# Reshaping a minibinder against an extradiol dioxygenase

The binder covered a surface made mostly of loops, mixing aromatic rings, prolines and exposed backbone with a few acidic side chains. It belonged to an alphaproteobacterial protein containing an extradiol ring-cleavage dioxygenase class III subunit B domain. Nothing was measured experimentally: all structures and binding effects were computational predictions.

Target sequence: MSGNGAAPRATGIVGGVCMAHAPQFFTLPDTEDRKTVARVKRLARANGKRLKALKPDIYVTISNDHANQFALHCVPPFAVHRGGVGRGTFAGRKFEFPIASDASTALIRYLYEENFDVSFTSTAEVEYSLGIPLDFLGIDGPILPLFVNAYVPPQPRMERCYQLGMAIDRGLKAMGLRAVVIASGGLSHFPGTDRYAHPDLEFDKRLMGEIGAGNLRWLLSLDEKTLDDTGNIELRCWGVAAGMLGERKPDMASLDPSWHHDYATVAWWSQQKAAAFAPHYPPIAPDRLELTVALHRLANDAEERVRFLADRKTYAQALEMTEKERKALVALNDKQMVALGVHPFLPFMARLQIEREQKKKA

Starting 72-residue binder: MDVSKMTPEEIEELLEDLFDSDLSKKEKMLILQRMQRELIYSHNVEGYDVFKEGLKEYSEEHGEELEADVIF

Modelled complex:
């Protein structure tokens, strides 16, 4: 007799992996560190086995494009693929993956209801950014591909990527689907620049420490300048996955540097109830918009900082906010502003930049 | 090298000069990666179309190794 007390079938994101998609994984040029690539492939094979054992209904794949399908003629910030079969070719290898077209279409509709105006395409092209991870993992689909514009400025901010991830997990739960997320890209690399041979290993070690501890919200601290300066523009794909996974500690994390690119692999397969405690990252409440905008200006605009420092009270009085908010802004009271509903990153960065501005004038 | 302002014809000529040069494969790869980045960041749409076509043609003539190394 089967047991009647079996736990309800878990839905939404039940596991995942973040991994690099370097074209050198397939081409293996003489300049590449073949031992490191072999290790990355072994880790991917092991993780693919663990993820398939979760018996997901679909694999949600998060990848950028290298200006191939979404070239300079039209670059959506986010696009869902809903074709029936995804096809592509790279380095003499052919890709063919079934697309969960009904699930993709239902997800688009759900996201529209959540005020995420994602683009979509019915021509499902599988670029190497998607094909290489799927090949290394040994995963055959069906897939639900999401494109993220990481490559063509202007790109979506990390905050938006994370919020979209949360919405996708909610949508999968609403559809009653079990899914594994595969986030492609990163870590540090600098193609086409004088820094090509100098990935930012120290930044990537810090990032891997935060992710390894389960602090996926740390990705929200990364602004566009940081992503550019550290060669981590593709980390936007990991941001979407982080929104889906929440504050889950990974079951494995590995940083495997090559001379031109820091390869990283992170995976989640153990079942954790901590996802129910993952922070929800809601849209800004309308009555907090002015404080949020002011903090963003102070963090990013030197003329605003100079105006603020010249007369904090007059600066704050020109803003349409509560007296409690004005007092917190004038004092640069991080804890009070967070308690009033702003994201902790904004007051932290504003205070940091204000303090730096004050030192210039000392 | 300011590819952001080059016409499609100028980019085609630059690629031909590069492919015919005595530069090493690594040096060609680094130059192509910079061209790609500059065309994308400058939003030189027609220049980028020609760049991608030129890479594809070169790879077909000489095998596929160089194109596969450039695409990031």

Each variant was built on the best design so far, the incumbent, and compared with it. Residues belong to the binder unless marked as the target's.

## Glutamine 33 to methionine, alanine 68 to glutamine

This pair had essentially no predicted effect on binding, and the incumbent stayed. In helix 2, Met33 still lay against target Tyr196 but left Pro191. In helix 4, Gln68 kept target Phe90 and traded Ala91 for Thr27.

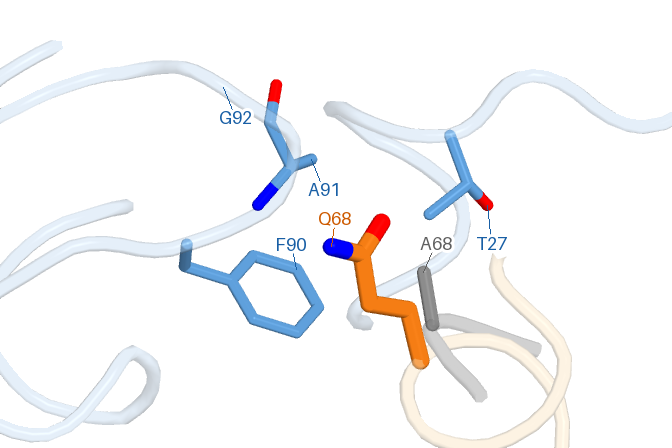
Alanine 68 to glutamine near target Thr27, Phe90 and Ala91, with the old side chain gray, the new one orange and target residues blue. These views use one predicted model apiece and draw its polar contacts as dashes; the text follows the consensus of the predictions, so the two can differ.

## Isoleucine 40 to threonine, asparagine 44 to arginine, isoleucine 71 to phenylalanine

Checked in silico, this variant looked like a downgrade. Ile40 had nestled against target Ala67, Leu72 and Val152, whereas the smaller, polar threonine reached only Leu72, a plausible cost. Arg44 remained peripheral, and Phe71, in the tail, added contact with target Asn68.

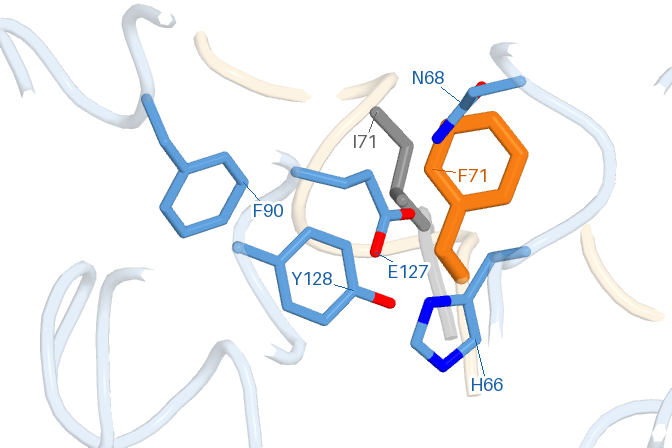
Isoleucine 71 to phenylalanine near target His66, Asn68 and Tyr128.

## Tyrosine 41 to arginine, isoleucine 71 to glycine

The predicted affinity exceeded the incumbent's, and both mutations were kept. Tyr41, in helix 2, had simply rested on target Pro153. Arginine preserved that contact, hydrogen-bonded to the target's Tyr151 backbone and formed a salt bridge with its Asp228. These gains may have outweighed Gly71 losing its hold on target His66 and Tyr128.

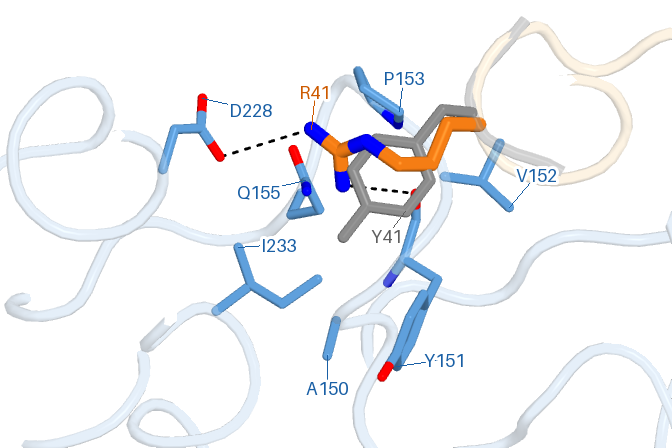
Tyrosine 41 to arginine near target Tyr151, Pro153 and Asp228, with the old binder laid onto the new pose.

## Methionine 29 to phenylalanine, alanine 68 to glutamate

Modelled binding deteriorated with this pair. Phe29 reached target Tyr196, which methionine had not steadily touched in the incumbent, and Glu68 hydrogen-bonded to the target's Ala91 backbone. However, Arg41 lost its backbone hydrogen bond, and a charge beside target Phe90 may have been costly.

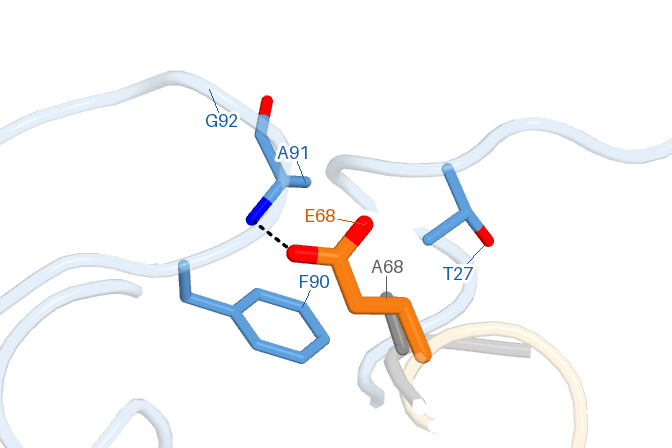
Alanine 68 to glutamate near target Phe90 and Ala91.

## Isoleucine 40 to phenylalanine, alanine 68 to leucine, phenylalanine 72 to leucine

These mutations were predicted to be strongly unfavorable. The pose shifted, and although Phe40 touched more of the target, both leucines lost steady contact. The terminal Phe72 had sat against target His66, Tyr151 and Pro191, with backbone hydrogen bonds to Tyr128 and His189, so an anchor was probably lost.

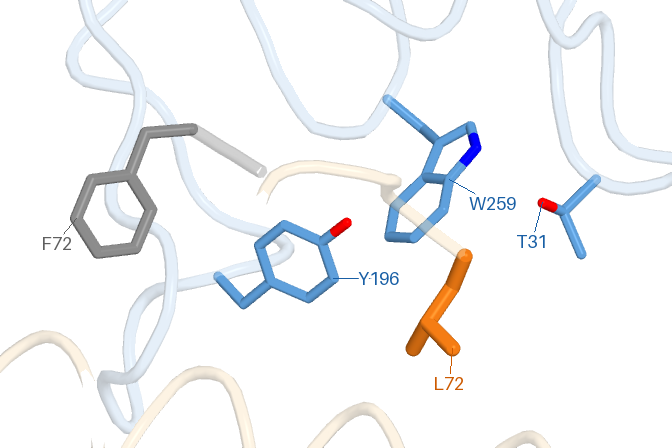
Phenylalanine 72 to leucine with target Thr31, Tyr196 and Trp259, the old binder laid onto the new pose.

## Arginine 34 to tyrosine, arginine 37 to proline

In silico, this pair looked like a step down. Tyr34 could not maintain the salt bridge to target Asp194, and Pro37 gave up arginine's hydrogen bond to the target's Pro191 backbone. Proline may also have strained helix 2.

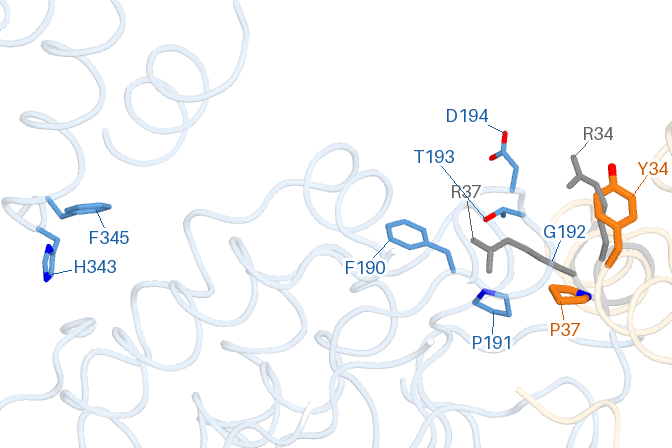
Arginine 34 to tyrosine and arginine 37 to proline near target Pro191, Gly192 and Asp194.

## Lysine 26 to arginine, arginine 37 to glutamate

The computed affinity trailed the incumbent's. Arg26 gained a hydrogen bond to target Thr31, but Glu37 only grazed the target's Pro191 to Thr193 stretch, along which arginine had lain. A carboxylate cannot donate to a backbone carbonyl, which may explain the retreat.

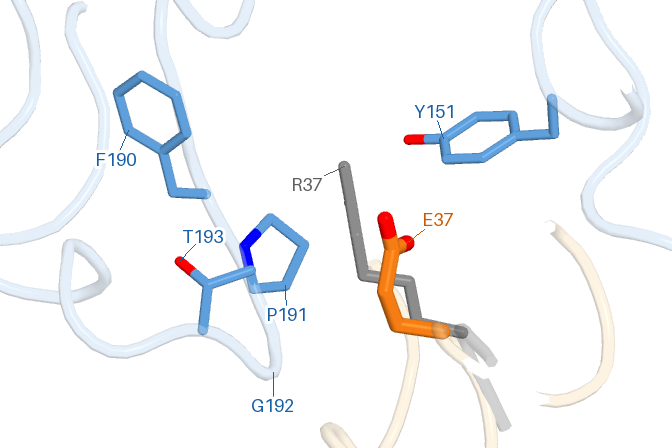
Arginine 37 to glutamate near target Pro191, Gly192 and Thr193.

## Leucine 39 to phenylalanine, valine 45 to leucine

Predicted binding deteriorated sharply. Position 39 still only brushed target Leu72, and Leu45, in helix 3, touched target Leu72 and His73 as valine had. Asp49 lost its hydrogen bond to target His73, perhaps through crowding, but the contacts hardly explained so large a drop.

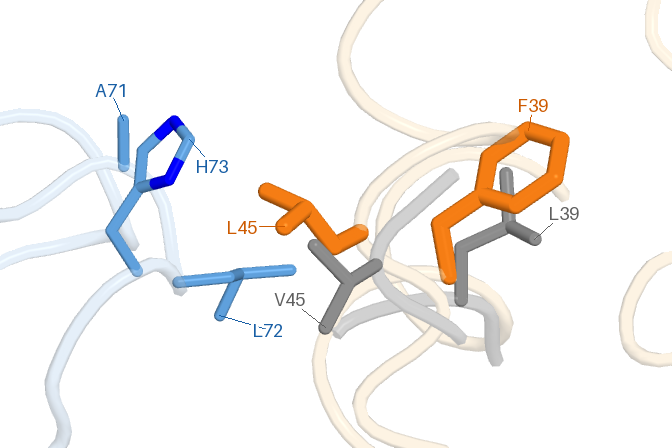
Leucine 39 to phenylalanine and valine 45 to leucine near target Leu72 and His73.

## Methionine 1 to arginine, phenylalanine 72 to threonine

The prediction for this pair was neutral, leaving the incumbent in place. Position 1 stayed off the interface. Thr72 replaced ring packing against target His66 and Tyr151 with hydrogen bonds to them, suggesting that this site could accept a polar partner.

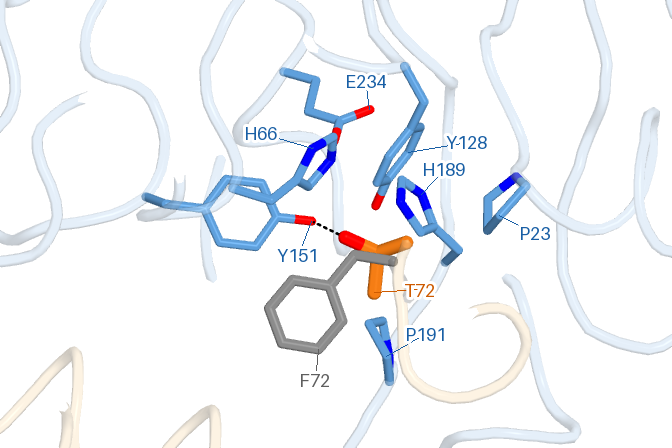
Phenylalanine 72 to threonine near target His66, Tyr128, Tyr151 and Pro191.

## Arginine 37 to aspartate, aspartate 49 to alanine, glutamate 65 to proline

Checked computationally, this variant looked like a major downgrade. Asp37 hydrogen-bonded to target Tyr151 but abandoned the Pro191 loop. Ala49 lost the hydrogen bond to target His73, and Pro65 left target Ala91. Arg41 also lost its salt bridge, so no single cause stood out.

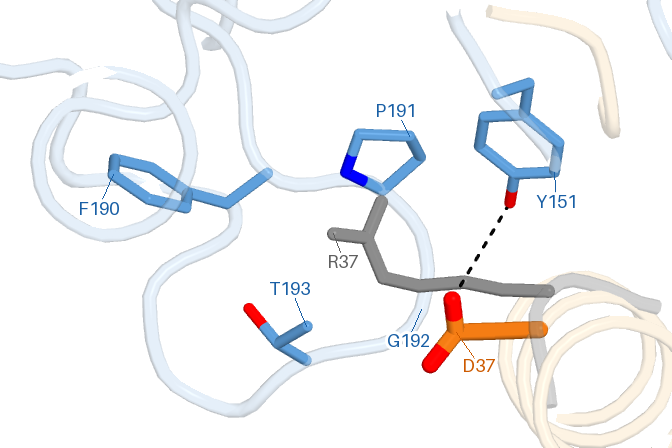
Arginine 37 to aspartate near target Tyr151, Pro191 and Gly192.

## Methionine 29 to phenylalanine, arginine 34 to lysine, glutamate 65 to asparagine

The expected affinity surpassed the incumbent's, and all three mutations were carried forward. Phe29 again met target Tyr196, a plausible aromatic gain, this time without Glu68. Lys34 stayed on target Gly192 but lacked the Asp194 salt bridge in this model, while the loop residue Asn65 only skimmed target Ala91.

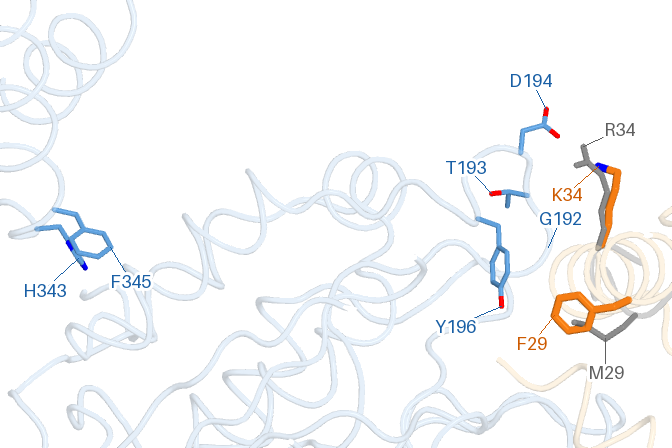
Methionine 29 to phenylalanine and arginine 34 to lysine near target Gly192, Asp194 and Tyr196.

## Glutamate 38 to glutamine, aspartate 69 to glutamate

Modelled binding improved, making this variant the incumbent. The contacts did not explain why: position 38 had no steady partner, and position 69 scarcely met target Thr27, before or after.

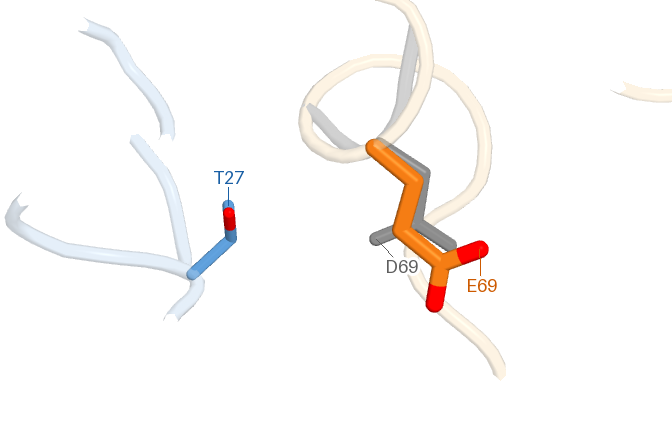
Aspartate 69 to glutamate near target Thr27.

## Leucine 55 to alanine, alanine 68 to glutamate

This pair was computed to be unfavorable. Glu68 again bonded to the target's Ala91 backbone, while Arg37 and Arg41 lost their hydrogen bonds to the target backbone. Position 55 had no steady target contact, though shrinking it could have loosened the binder's own packing.

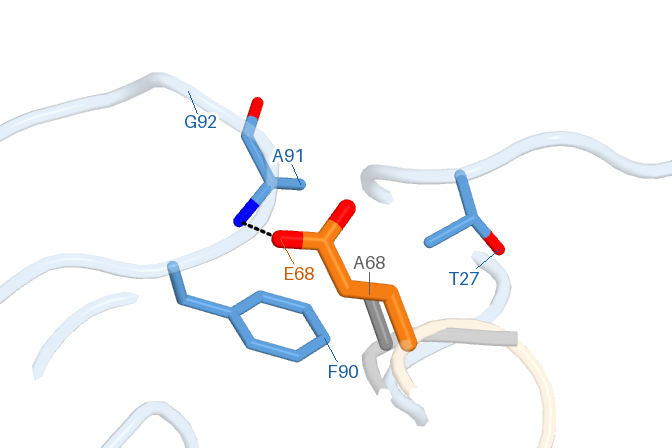
Alanine 68 to glutamate near target Thr27, Phe90 and Ala91.

## Glutamate 16 to arginine, tyrosine 48 to leucine, alanine 68 to glutamate

In silico, these mutations looked like a severe setback. Arg16 lay off the interface, and Glu68 repeated its backbone bond. Tyr48 had spanned target Ala67 and Leu72, but leucine reached only Leu72, which may have deepened the loss.

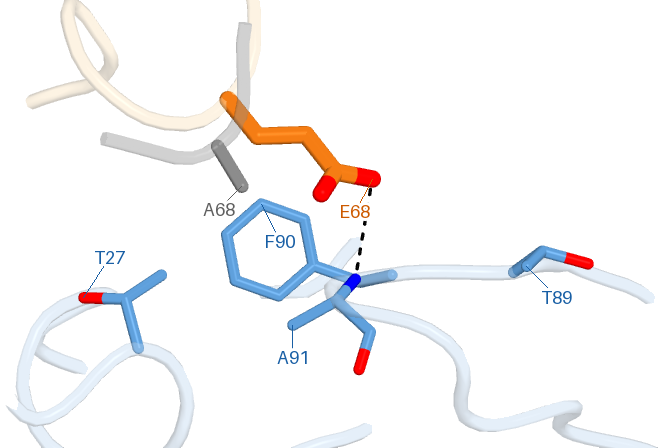
Alanine 68 to glutamate near target Thr89, Phe90 and Ala91.

## Arginine 37 to tyrosine, arginine 41 to lysine, asparagine 65 to isoleucine

The predicted affinity fell far short of the incumbent's. Tyr37 lay against target Pro191 without arginine's hydrogen bond, and Ile65 remained marginal. Lys41 kept target Pro153 but lost the bonds to Tyr151 and Asp228, suggesting that positive charge alone could not replace arginine's reach and branched hydrogen-bonding group.

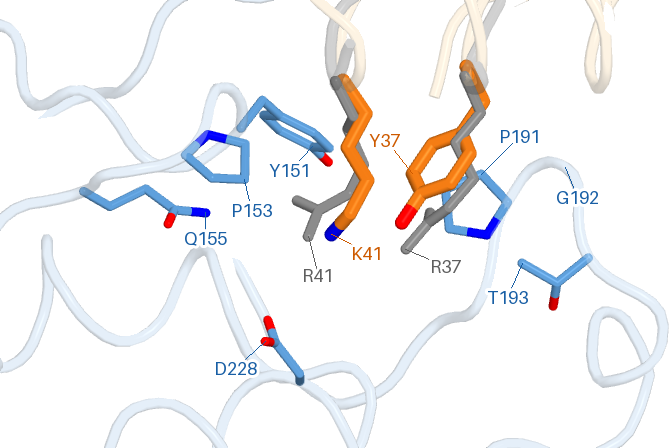
Arginine 37 to tyrosine and arginine 41 to lysine near target Tyr151, Pro191 and Asp228.

## Lysine 34 to histidine, alanine 68 to tyrosine, glycine 71 to tyrosine

Computed binding worsened greatly. His34 bonded to the target's Gly192 backbone but lacked the Asp194 salt bridge that lysine made in the current incumbent. Tyr71 gained packing against target Pro23, Phe90 and Tyr128, while Tyr68 lost alanine's contacts with target Phe90 and Ala91, perhaps because the rings competed for space.

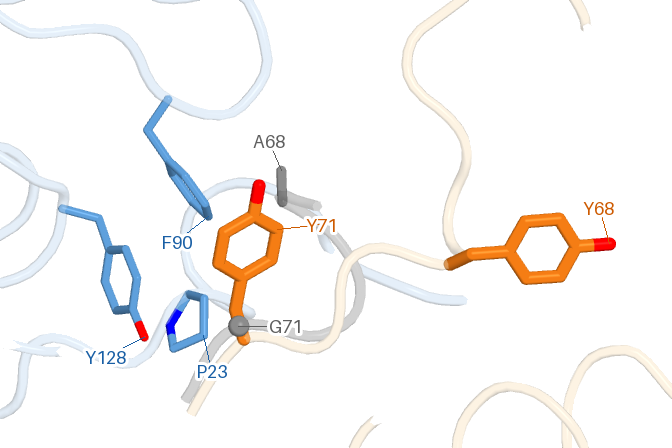
Alanine 68 to tyrosine and glycine 71 to tyrosine near target Pro23, Phe90 and Tyr128, with the old binder laid onto the new pose.

## What the target wanted from a binder

The best design carried Phe29, Lys34, Gln38, Arg41, Asn65, Glu69 and Gly71. It was predicted to bind far better than the start, with a confidently modelled interface.

Final sequence: MDVSKMTPEEIEELLEDLFDSDLSKKEKFLILQKMQRQLIRSHNVEGYDVFKEGLKEYSEEHGENLEAEVGF

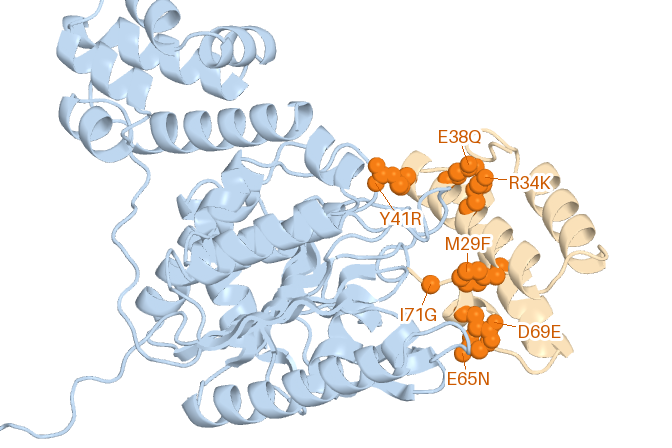
The final complex, with the target pale blue, the binder pale orange and side chains that differ from the start as orange spheres.

Because mutations came in groups, individual preferences remained inferences. Along helix 2, the predictions favored hydrophobic Phe29 and Leu30 against target Tyr196, and a basic residue at 34 beside target Asp194. They favored arginine at 37 for the target's Pro191 backbone, and at 41 for its Tyr151 backbone and Asp228.

Around target Ala67 and Leu72, they favored packing by Ile40, His43, Val45 and Tyr48, with Asp49 hydrogen-bonding to target His73. Near the tail, small Ala68 suited target Phe90 and Ala91, glycine sufficed at 71, and position 72 accepted phenylalanine or threonine against target His66 and Tyr151.

The predictions argued against acids, proline or tyrosine at 37, lysine at 41, extra bulk at 39 and 45 together, and glutamate, leucine or tyrosine at 68. New contacts were a poor bargain when established ones disappeared elsewhere.